The starting design is a nanobody (VHH) modelled against a STAS domain-containing protein from Verrucomicrobiota. Every structure and effect described here comes from a computational prediction of the interface, not from measurement.

Target sequence: MINHDVLDVGNTDGFVWVRLKGKGSFSTSPQLKGFIERSMECGEKRFVIDLGDCPAMDSTFMGTLAGLAMRLSRTEGGQMHLNGVCDRNRQSLQDLGLEDLLEIDPVDSEWRGHVEDVRETLEPLSGEDPNNPDADHLLEAHRTLCEARKENAEKFSTVLDVLEKRVVGE

Starting nanobody: EVQLVESGGGLVQPGGSLTLSCAASGFTLSDGLVAWYRQAPGKKRELVAGITTEPITTYMDSVKGRFTISRDNAKNSVYLQMNSLRAEDTAVYYCAAPKNIDFGKTYWGQGTLVTVSS

Predicted structure:
């Protein structure tokens, strides 16, 4: 089986670049999170998430992006920019109240005008990312969405019911 | 068109068993979590059991050890095996599937009635 949801990564012009080809989903969000967190541990602070080939995103993926953006906002010099967000995905981000947290297609960024050149330098995120999505990942992502906008708790009440009940039952 | 259809409800004596089924058409259940809820007359709807994509299962306290939720991705279905049924389990049971991609929407079935009575 060829993996249709794939991450290409690289570092150029002072930004760590992550390109997603395919849906932004709970199946790819652990790999993206792990890579960005490892990069932050190595001192990287400026990220571009290239969504130019991403036709749709689910709530876990968006909650993951929101959580990373919140961490970066608390880091001096931290930035997360989104590139190539289609109208559908922009509406989804706005519906969840993430438009002020995530810098969507910033017009004055250093990397605009260089996107195609950067893409040619990216390499597949290789290997053995060990993280399949689990209940903790899903829960964290949805709690983050509720932190971003508390009205999201109603939207995700069924998801939160299940995930939080699992934790309480021990 | 998107539908969830519950089946398997009915009348059973205390201590009996039933298997509820939830079949989806128009979308794939394996992409997200699925939950069973129930609502007794005059009461709020309450979570009975849930299953995640891993899967991890969860249960309300009063049904732990008696009910088992399971998923069959090949049949696009989720099941609730209910054993050692009690009168307080009498309710309409609903299958619910929040869609990760349509995150403002949870799909609900029509409900299936379970009556536990001697």
């Amino acid at each position: 089986m060829i993996n249709h949801d794939v991450l290409d990564v690289g570092n150029t012009d002072g930004f760590v670049w992550v390109r997603l080809k395919g849906k932004g989903s709970f199946s790819t969000s652990p790999q993206l999170k792990g890579f960005i967190e490892r990069s932050m541990e190595c001192g990287e602070k400026r990220f571009v998430i290239d969504l130019g080939d991403c036709p749709a995103m689910d709530s876990t993926f968006m909650g993951t992006l929101a959580g990373l953006a919140m961490r970066l906002s608390r880091t001096e010099g931290g930035q997360m920019h989104l590139n190539g967000v289609c109208d559908r995905n922009r509406q989804s981000l706005q519906d969840l109240g993430l438009e002020d947290l995530l810098e969507i297609d910033p017009v004055d960024s250093e990397w605009r005008g260089h996107v195609e050149d950067v893409r040619e330098t990216l390499e597949p995120l290789s290997g053995e990312d060990p993280n399949n999505p689990d209940a903790d990942h899903l829960l964290e992502a949805h709690r983050t969405l509720c932190e971003a906008r508390k009205e999201n708790a109603e939207k995700f009440s069924t998801v939160l019911d299940v995930l939080e009940k699992r934790v309480v039952g021990e | 068109e998107v539908q969830l259809v519950e089946s398997g409800g009915g009348l059973v004596q205390p201590g009996g068993s039933l298997t509820l089924s939830c079949a989806a058409s128009g979308f794939t259940l394996s992409d997200g979590l699925v939950a069973w809820y129930r609502q007794a007359p005059g009461k709020k709807r309450e979570l009975v059991a849930g299953i995640t994509t891993e899967p991890i299962t969860t249960y309300m306290d009063s049904v732990k050890g008696r009910f088992t939720i399971s998923r069959d991705n090949a049949k696009n279905s989720v099941y609730l095996q209910m054993n050692s049924l009690r009168a307080e389990d009498t309710a309409v049971y609903y299958c619910a599937a929040p869609k990760n991609i349509d995150f403002g929407k949870t799909y609900w079935g029509q409900g299936t009635l379970v009556t536990v009575s001697s």

Residues are numbered sequentially along each chain, not by an antibody scheme. The nanobody lies along a target helix, with Leu33 of CDR1, framework residues Tyr37 and Leu47, and Pro98 of CDR3 covering the target's Thr158, Val159, Asp161, Val162 and Lys165. CDR2 reaches target Phe26, Pro133, Ala135 and Arg166, while Phe103 of CDR3 sits among target Ser59, Met62, Ser92, Leu96 and Phe156.

All swaps are in the nanobody. Each mutant is made from, and compared with, the parent sequence, meaning the best design so far.

## Mutant 1

In CDR2, Glu54 rests on target Pro133, and Ile56 on target Ala135 and Arg166. What do E54R and I56Y do?

Result: The ranking is essentially unchanged, and the parent sequence stays. Arg54 meets target Asp134 instead of Pro133, and Tyr56 keeps only Arg166, so contacts seem to be traded without net gain.

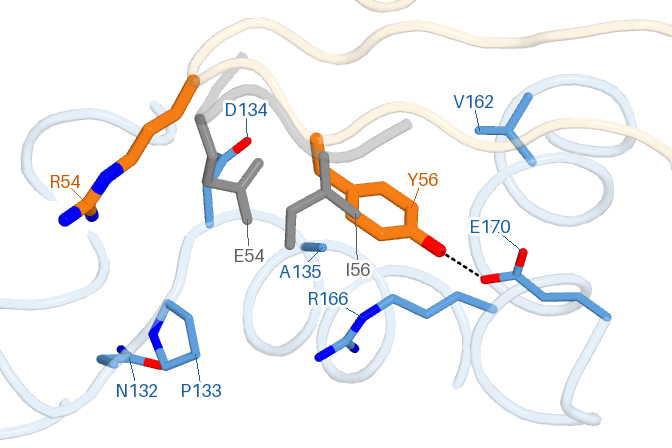
E54R and I56Y near target Pro133, Asp134 and Arg166, with old side chains gray, new ones orange and target residues blue. These views use one predicted model apiece and draw its polar contacts as dashes; the discussion ignores those that don't recur across predictions.

## Mutant 2

Leu33 covers target Val159 and Val162. In CDR2, Ile51 has no steady contact and Thr52 grazes target Val162 and Leu163. How do L33P, I51L and T52I fare?

Result: They are predicted to be tolerated, but are not kept. Ile52 settles against Val162 and Leu163, Leu51 brushes Val162, and nearby CDR2 residues gain contacts. Pro33 loses Val162, which may cancel those gains.

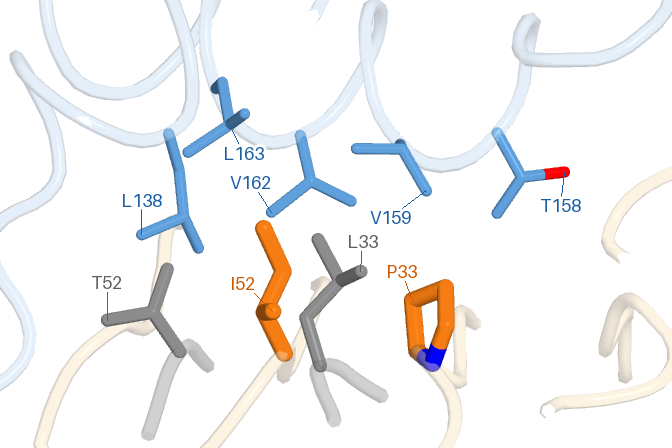
T52I and L33P beside target Val159, Val162 and Leu163.

## Mutant 3

In CDR3, Pro98 lies against target Thr158 and Val159, and Thr106 just reaches Thr158. What follows from P98Q and T106W?

Result: This mutant ranks lower and cannot be placed confidently on the target. The larger side chains may fit poorly against the helix, but there are no reliable contacts to confirm it.

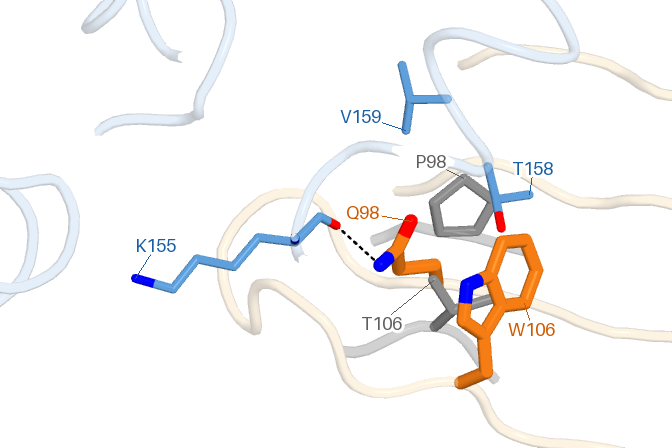
P98Q and T106W with target Lys155, Thr158 and Val159.

## Mutant 4

Gly50 of CDR2 lightly touches target Val162, and Glu54 meets target Pro133. What is the effect of G50N with E54Y?

Result: The pair is predicted to be damaging, and no dependable pose emerges. Asparagine may crowd Val162 where glycine leaves room, though the tyrosine could also contribute.

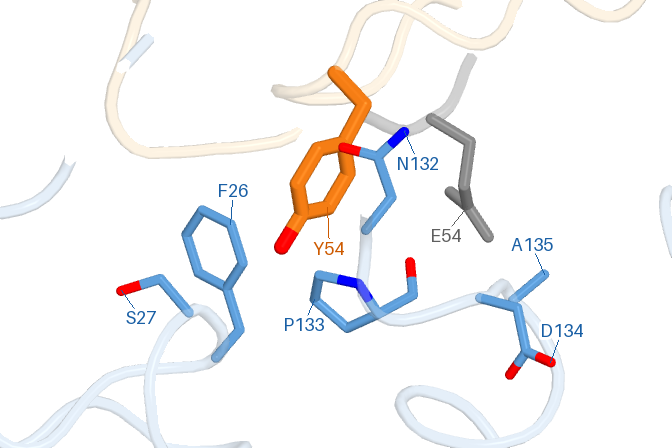
E54Y near target Phe26, Pro133 and Asp134.

## Mutant 5

Ile56 contacts target Ala135 and Arg166, while Ile101 of CDR3 has no steady partner. How do I56L and I101D compare?

Result: The mutant ranks higher and becomes the parent sequence. Leu56 lies on target Asp134 and Ala135, and Asp101 forms a salt bridge with target Lys23. Turning an idle hydrophobic residue into a charge partner plausibly helps, although neither swap is tested alone.

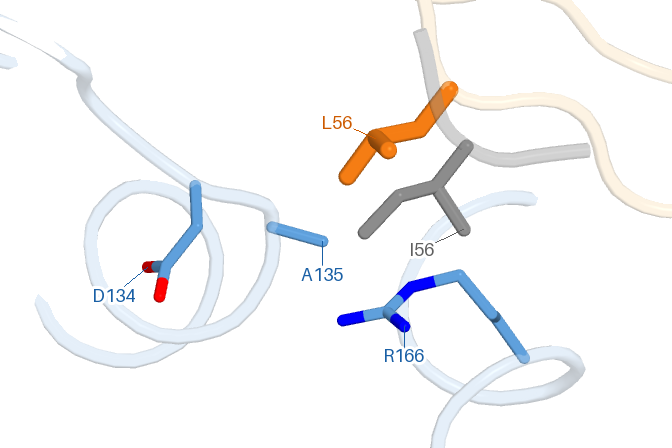
I56L beside target Asp134, Ala135 and Arg166.

## Mutant 6

Leu33 sits on target Val159 and Val162, and Gly50 grazes Val162. Asn100 of CDR3 hydrogen-bonds to target Asp58 and Ser59. What happens with L33R, G50V and N100H?

Result: The design ranks far lower, and its placement is uncertain. A charge against two valines, crowding at position 50 and loss of the asparagine's bonds are all possible causes.

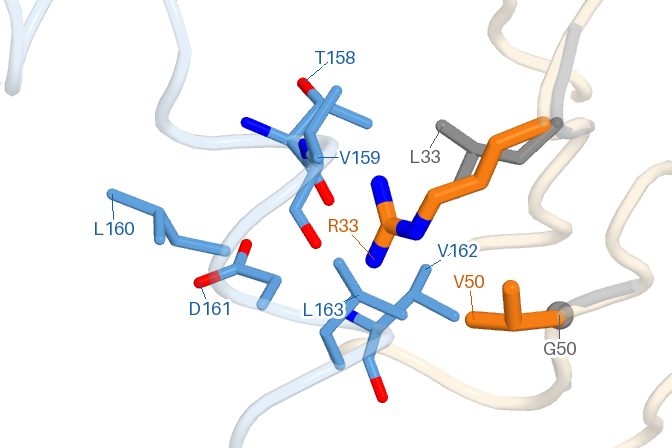
L33R and G50V laid onto the earlier design's pose, near target Val159 and Val162.

## Mutant 7

Thr58 of CDR2 touches target Val162 and Arg166. Phe103 contacts target Asp58, Ser59, Met62, Ser92 and Phe156. Do T58S and F103Y alter the ranking?

Result: Together they rank lower. The nanobody's Ser58 hydrogen-bonds to the backbone of target Val162 and touches Lys165 and Arg166, while Tyr103 bonds to the backbone of target Met57. These bonds may not repay the cost of removing a methyl group and setting a hydroxyl among hydrophobic side chains.

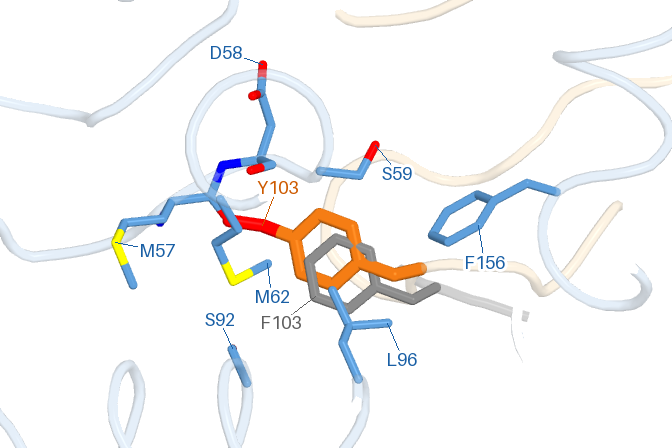
F103Y among target Met57, Ser59, Met62, Leu96 and Phe156.

## Mutant 8

Phe103 occupies its site by target Met62 and Phe156, and neighbouring Gly104 skims target Lys155. What comes of F103M and G104K?

Result: The prediction is that they are damaging, and the pose is unreliable. Losing the flat ring or the flexible glycine might unsettle CDR3, and the new lysine might repel Lys155.

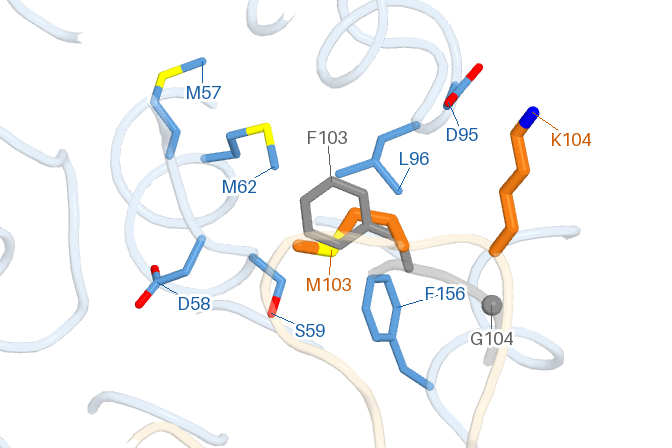
F103M and G104K near target Met62, Asp95, Leu96 and Phe156.

## Mutant 9

In CDR2, Gly50 and Tyr59 make only glancing contact, with target Val162 and Lys165 respectively. How does the design respond to G50I and Y59K?

Result: It ranks far lower, with no trustworthy pose. Branched isoleucine may be too large for the space by Val162, and the new lysine could bring a like charge toward Lys165.

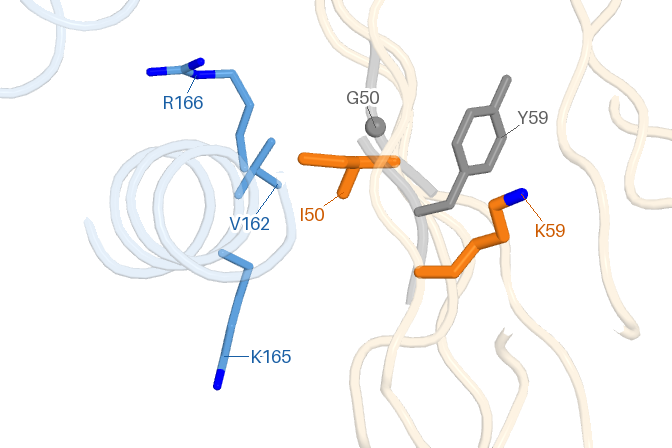
G50I and Y59K with target Val162, Lys165 and Arg166.

## Mutant 10

Gly50 lies next to target Val162, and Asn100 bonds to target Asp58 and Ser59. Where do G50K and N100G place the design?

Result: It falls far below the parent sequence and has no convincing placement. Lysine probably suits the hydrophobic Val162 poorly, and glycine at position 100 offers no side chain to replace the asparagine's contacts.

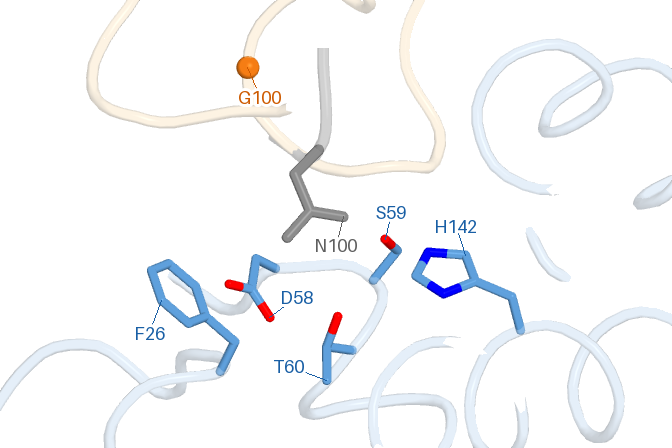
N100G laid onto the earlier design's pose, near target Phe26, Asp58 and Ser59.

## Mutant 11

Glu54 now touches target Asp134 and bonds to the backbone of Ala135, while Tyr59 brushes target Lys165. What do E54S and Y59F bring?

Result: Both are predicted to be tolerated, and the parent sequence stands. Ser54 bonds to the backbone of target Pro133, Phe59 still brushes Lys165, and the nanobody's Thr106 loses a hydrogen bond to target Thr158. Neither the glutamate's charge nor the tyrosine's hydroxyl appears essential.

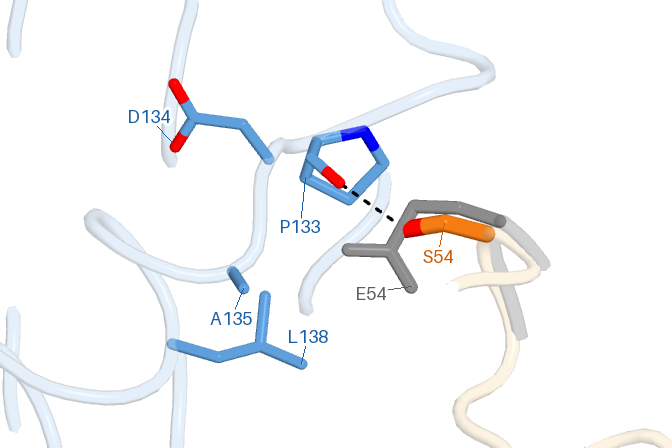
E54S beside target Pro133, Asp134 and Ala135.

## Mutant 12

Glu54 contacts target Asp134 and Ala135, Pro98 rests on target Thr158 and Val159, and Asn100 bonds to target Asp58 and Ser59. What happens with E54F, P98A and N100L?

Result: This mutant ranks far higher and is the new parent sequence. Phe54 lies against target Pro133, Ala135 and Leu138, Leu100 meets target Phe26, and Ala98 has no steady contact. The nanobody's Phe103 leaves target Asp58, Ser59 and Met62 and gains His142 and Val159.

Covering hydrophobic target surface with hydrophobic side chains probably outweighs the lost hydrogen bonds, since polar groups can bond to water instead. The credit cannot be divided among the three swaps.

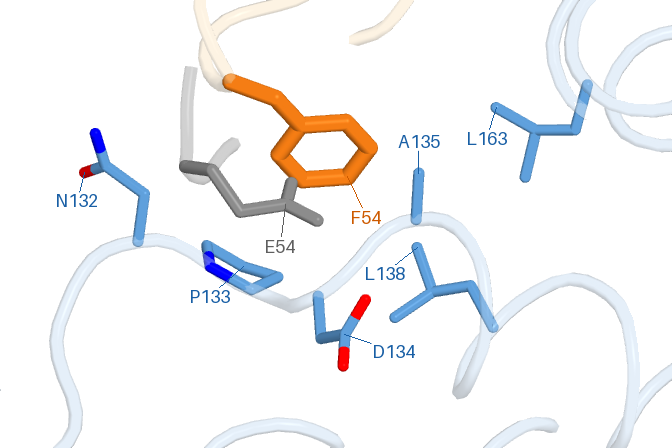
E54F with target Pro133, Ala135 and Leu138.

## Mutant 13

Leu56 now touches only target Arg166, and Phe103 contacts target Leu138, His142, Phe156 and Val159. How do L56F and F103L fare?

Result: The pair is predicted to be advantageous and enters the parent sequence. Phe56 spans target Ala135, Leu163 and Arg166, and Phe54 adds target Asp134, while Leu103 keeps only Val159. Fuller packing by CDR2 may more than offset the smaller CDR3 contact.

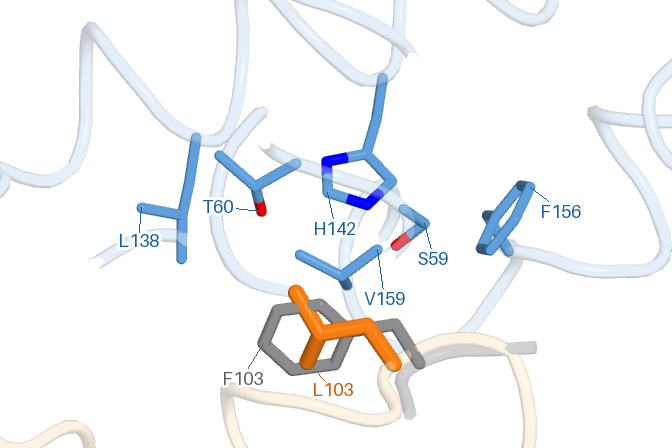
F103L near target Leu138, His142, Phe156 and Val159.

## Mutant 14

Leu33 covers target Val159 and Val162, and Thr106 touches and hydrogen-bonds to target Thr158. What is the effect of L33I and T106H?

Result: The mutant ranks lower. Ile33 retains both valines, and His106 keeps a bond to Thr158 while adding target Ser157 and a bond to the backbone of Lys155. The contacts do not explain the drop.

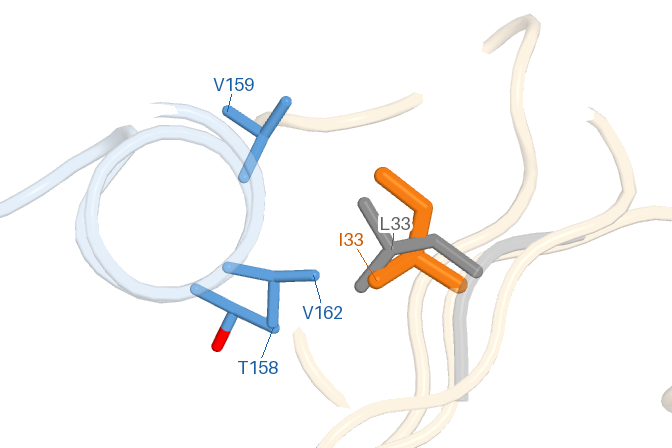
L33I beside target Thr158, Val159 and Val162.

## Mutant 15

Gly50 just reaches target Val162, and Phe56 lies across target Ala135, Leu163 and Arg166. What follows from G50L and F56Y?

Result: These swaps are predicted to be severely damaging. Leu50 contacts Val162, but the nanobody's Leu47 and Thr58 both lose it. Tyr56 retains only Arg166, and Phe54 leaves target Pro133. Leucine may act as a wedge, though the added hydroxyl could share the blame.

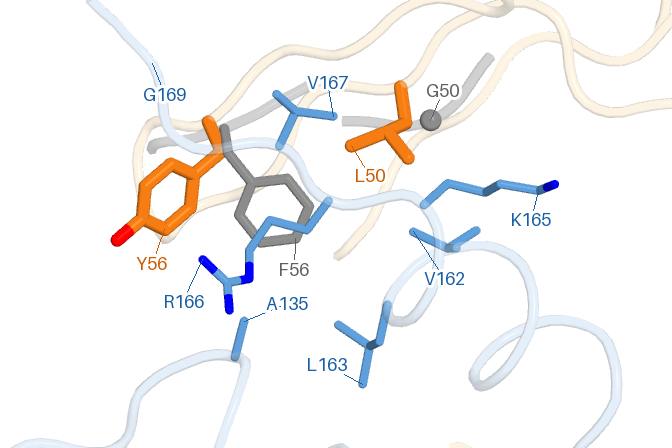
F56Y and G50L among target Ala135, Val162, Leu163 and Arg166.

## Mutant 16

Thr58 lies against target Val162, Lys165 and Arg166, bonding to the backbone of the latter two. Tyr59 touches target Val167, and Leu100 target Phe26. How do T58D, Y59K and L100F compare?

Result: They rank far lower, and the pose shifts. The nanobody's Asp58 sits near the like-charged target Glu170, and Lys59 has no steady partner. Phe100 reaches target Phe26, Leu138 and Ser59, but Asp101 loses target Phe26 and Leu103 loses target Val159. Repulsion and lost packing probably both contribute.

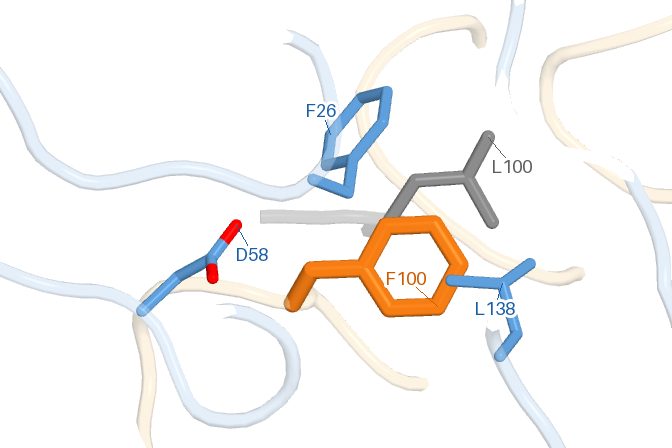
L100F with target Phe26, Asp58 and Leu138.

## Mutant 17

Thr57 of CDR2 skims target Val167, and Thr58 both touches and hydrogen-bonds to the end of the target helix. Do T57V and T58V make a difference?

Result: The ranking holds about level, so the parent sequence is retained. Val57 has no steady contact, Val58 keeps target Val162, Lys165 and Arg166, and the nanobody's Asp61 gains a salt bridge to Lys165. Shape may matter more than the hydroxyl at position 58, or the bridge may compensate.

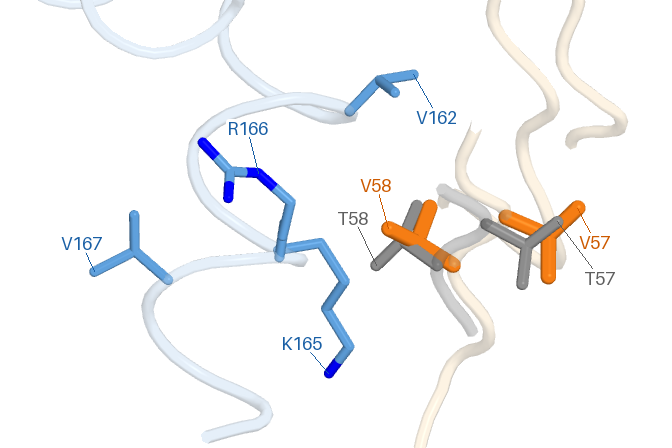
T58V and T57V near target Val162, Lys165, Arg166 and Val167.

## Mutant 18

Gly50 grazes target Val162, while Phe56 contacts target Ala135, Leu163 and Arg166. What do G50W and F56I do?

Result: Heavy damage is predicted. Trp50 touches Val162 and Arg166 and bonds to the Val162 backbone, but the nanobody's Thr58 loses Val162, and Ile56 scarcely reaches target Arg166 and Glu170. The large ring seems to win contacts at its neighbours' expense.

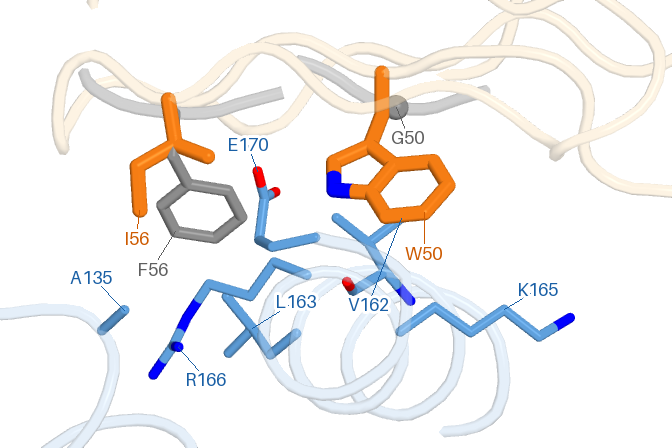
F56I and G50W beside target Val162, Arg166 and Glu170.

## The final design

Mutant 13 is the best overall. It ranks far higher than the start, has a confidently predicted interface, and carries E54F, I56F (by way of leucine), P98A, N100L, I101D and F103L.

Final sequence: EVQLVESGGGLVQPGGSLTLSCAASGFTLSDGLVAWYRQAPGKKRELVAGITTFPFTTYMDSVKGRFTISRDNAKNSVYLQMNSLRAEDTAVYYCAAAKLDDLGKTYWGQGTLVTVSS

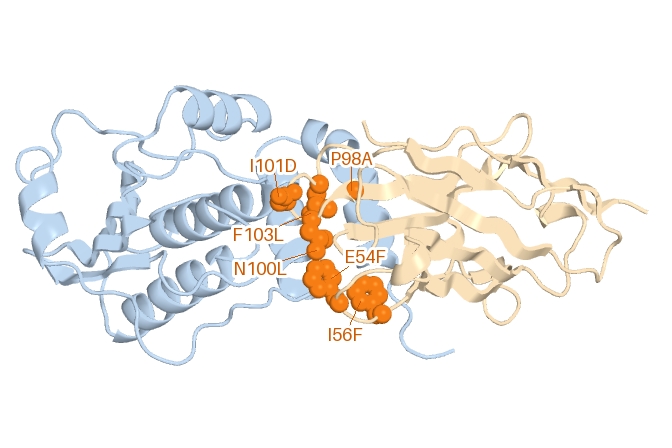
The whole final complex, with the target pale blue, the nanobody pale orange and side chains that differ from the start as orange spheres.

## What this target wants

The predictions favor hydrophobic cover for target Val159 and Val162, supplied by the nanobody's Leu33, Leu47 and Leu103. Alongside, Tyr37 and Thr106 hydrogen-bond to target Asp161 and Thr158. A small branched residue, threonine or valine, suits nanobody position 58 at the end of that helix.

They also favor phenylalanines at positions 54 and 56, over target Pro133, Ala135, Leu138 and Leu163. In CDR3, the preferred pairing is leucine at 100 against target Phe26 and aspartate at 101 facing target Lys23. These preferences are inferred from swaps made in groups.

The clearest thing to avoid is a side chain at nanobody position 50. Every mutant that replaces this glycine ranks lower, most of them far lower, although each also carries other swaps. Mutants with a charge at position 33, 58 or 59 likewise fare poorly. Overall, the predictions favor close hydrophobic fit over extra hydrogen bonds, with room left for target Val162.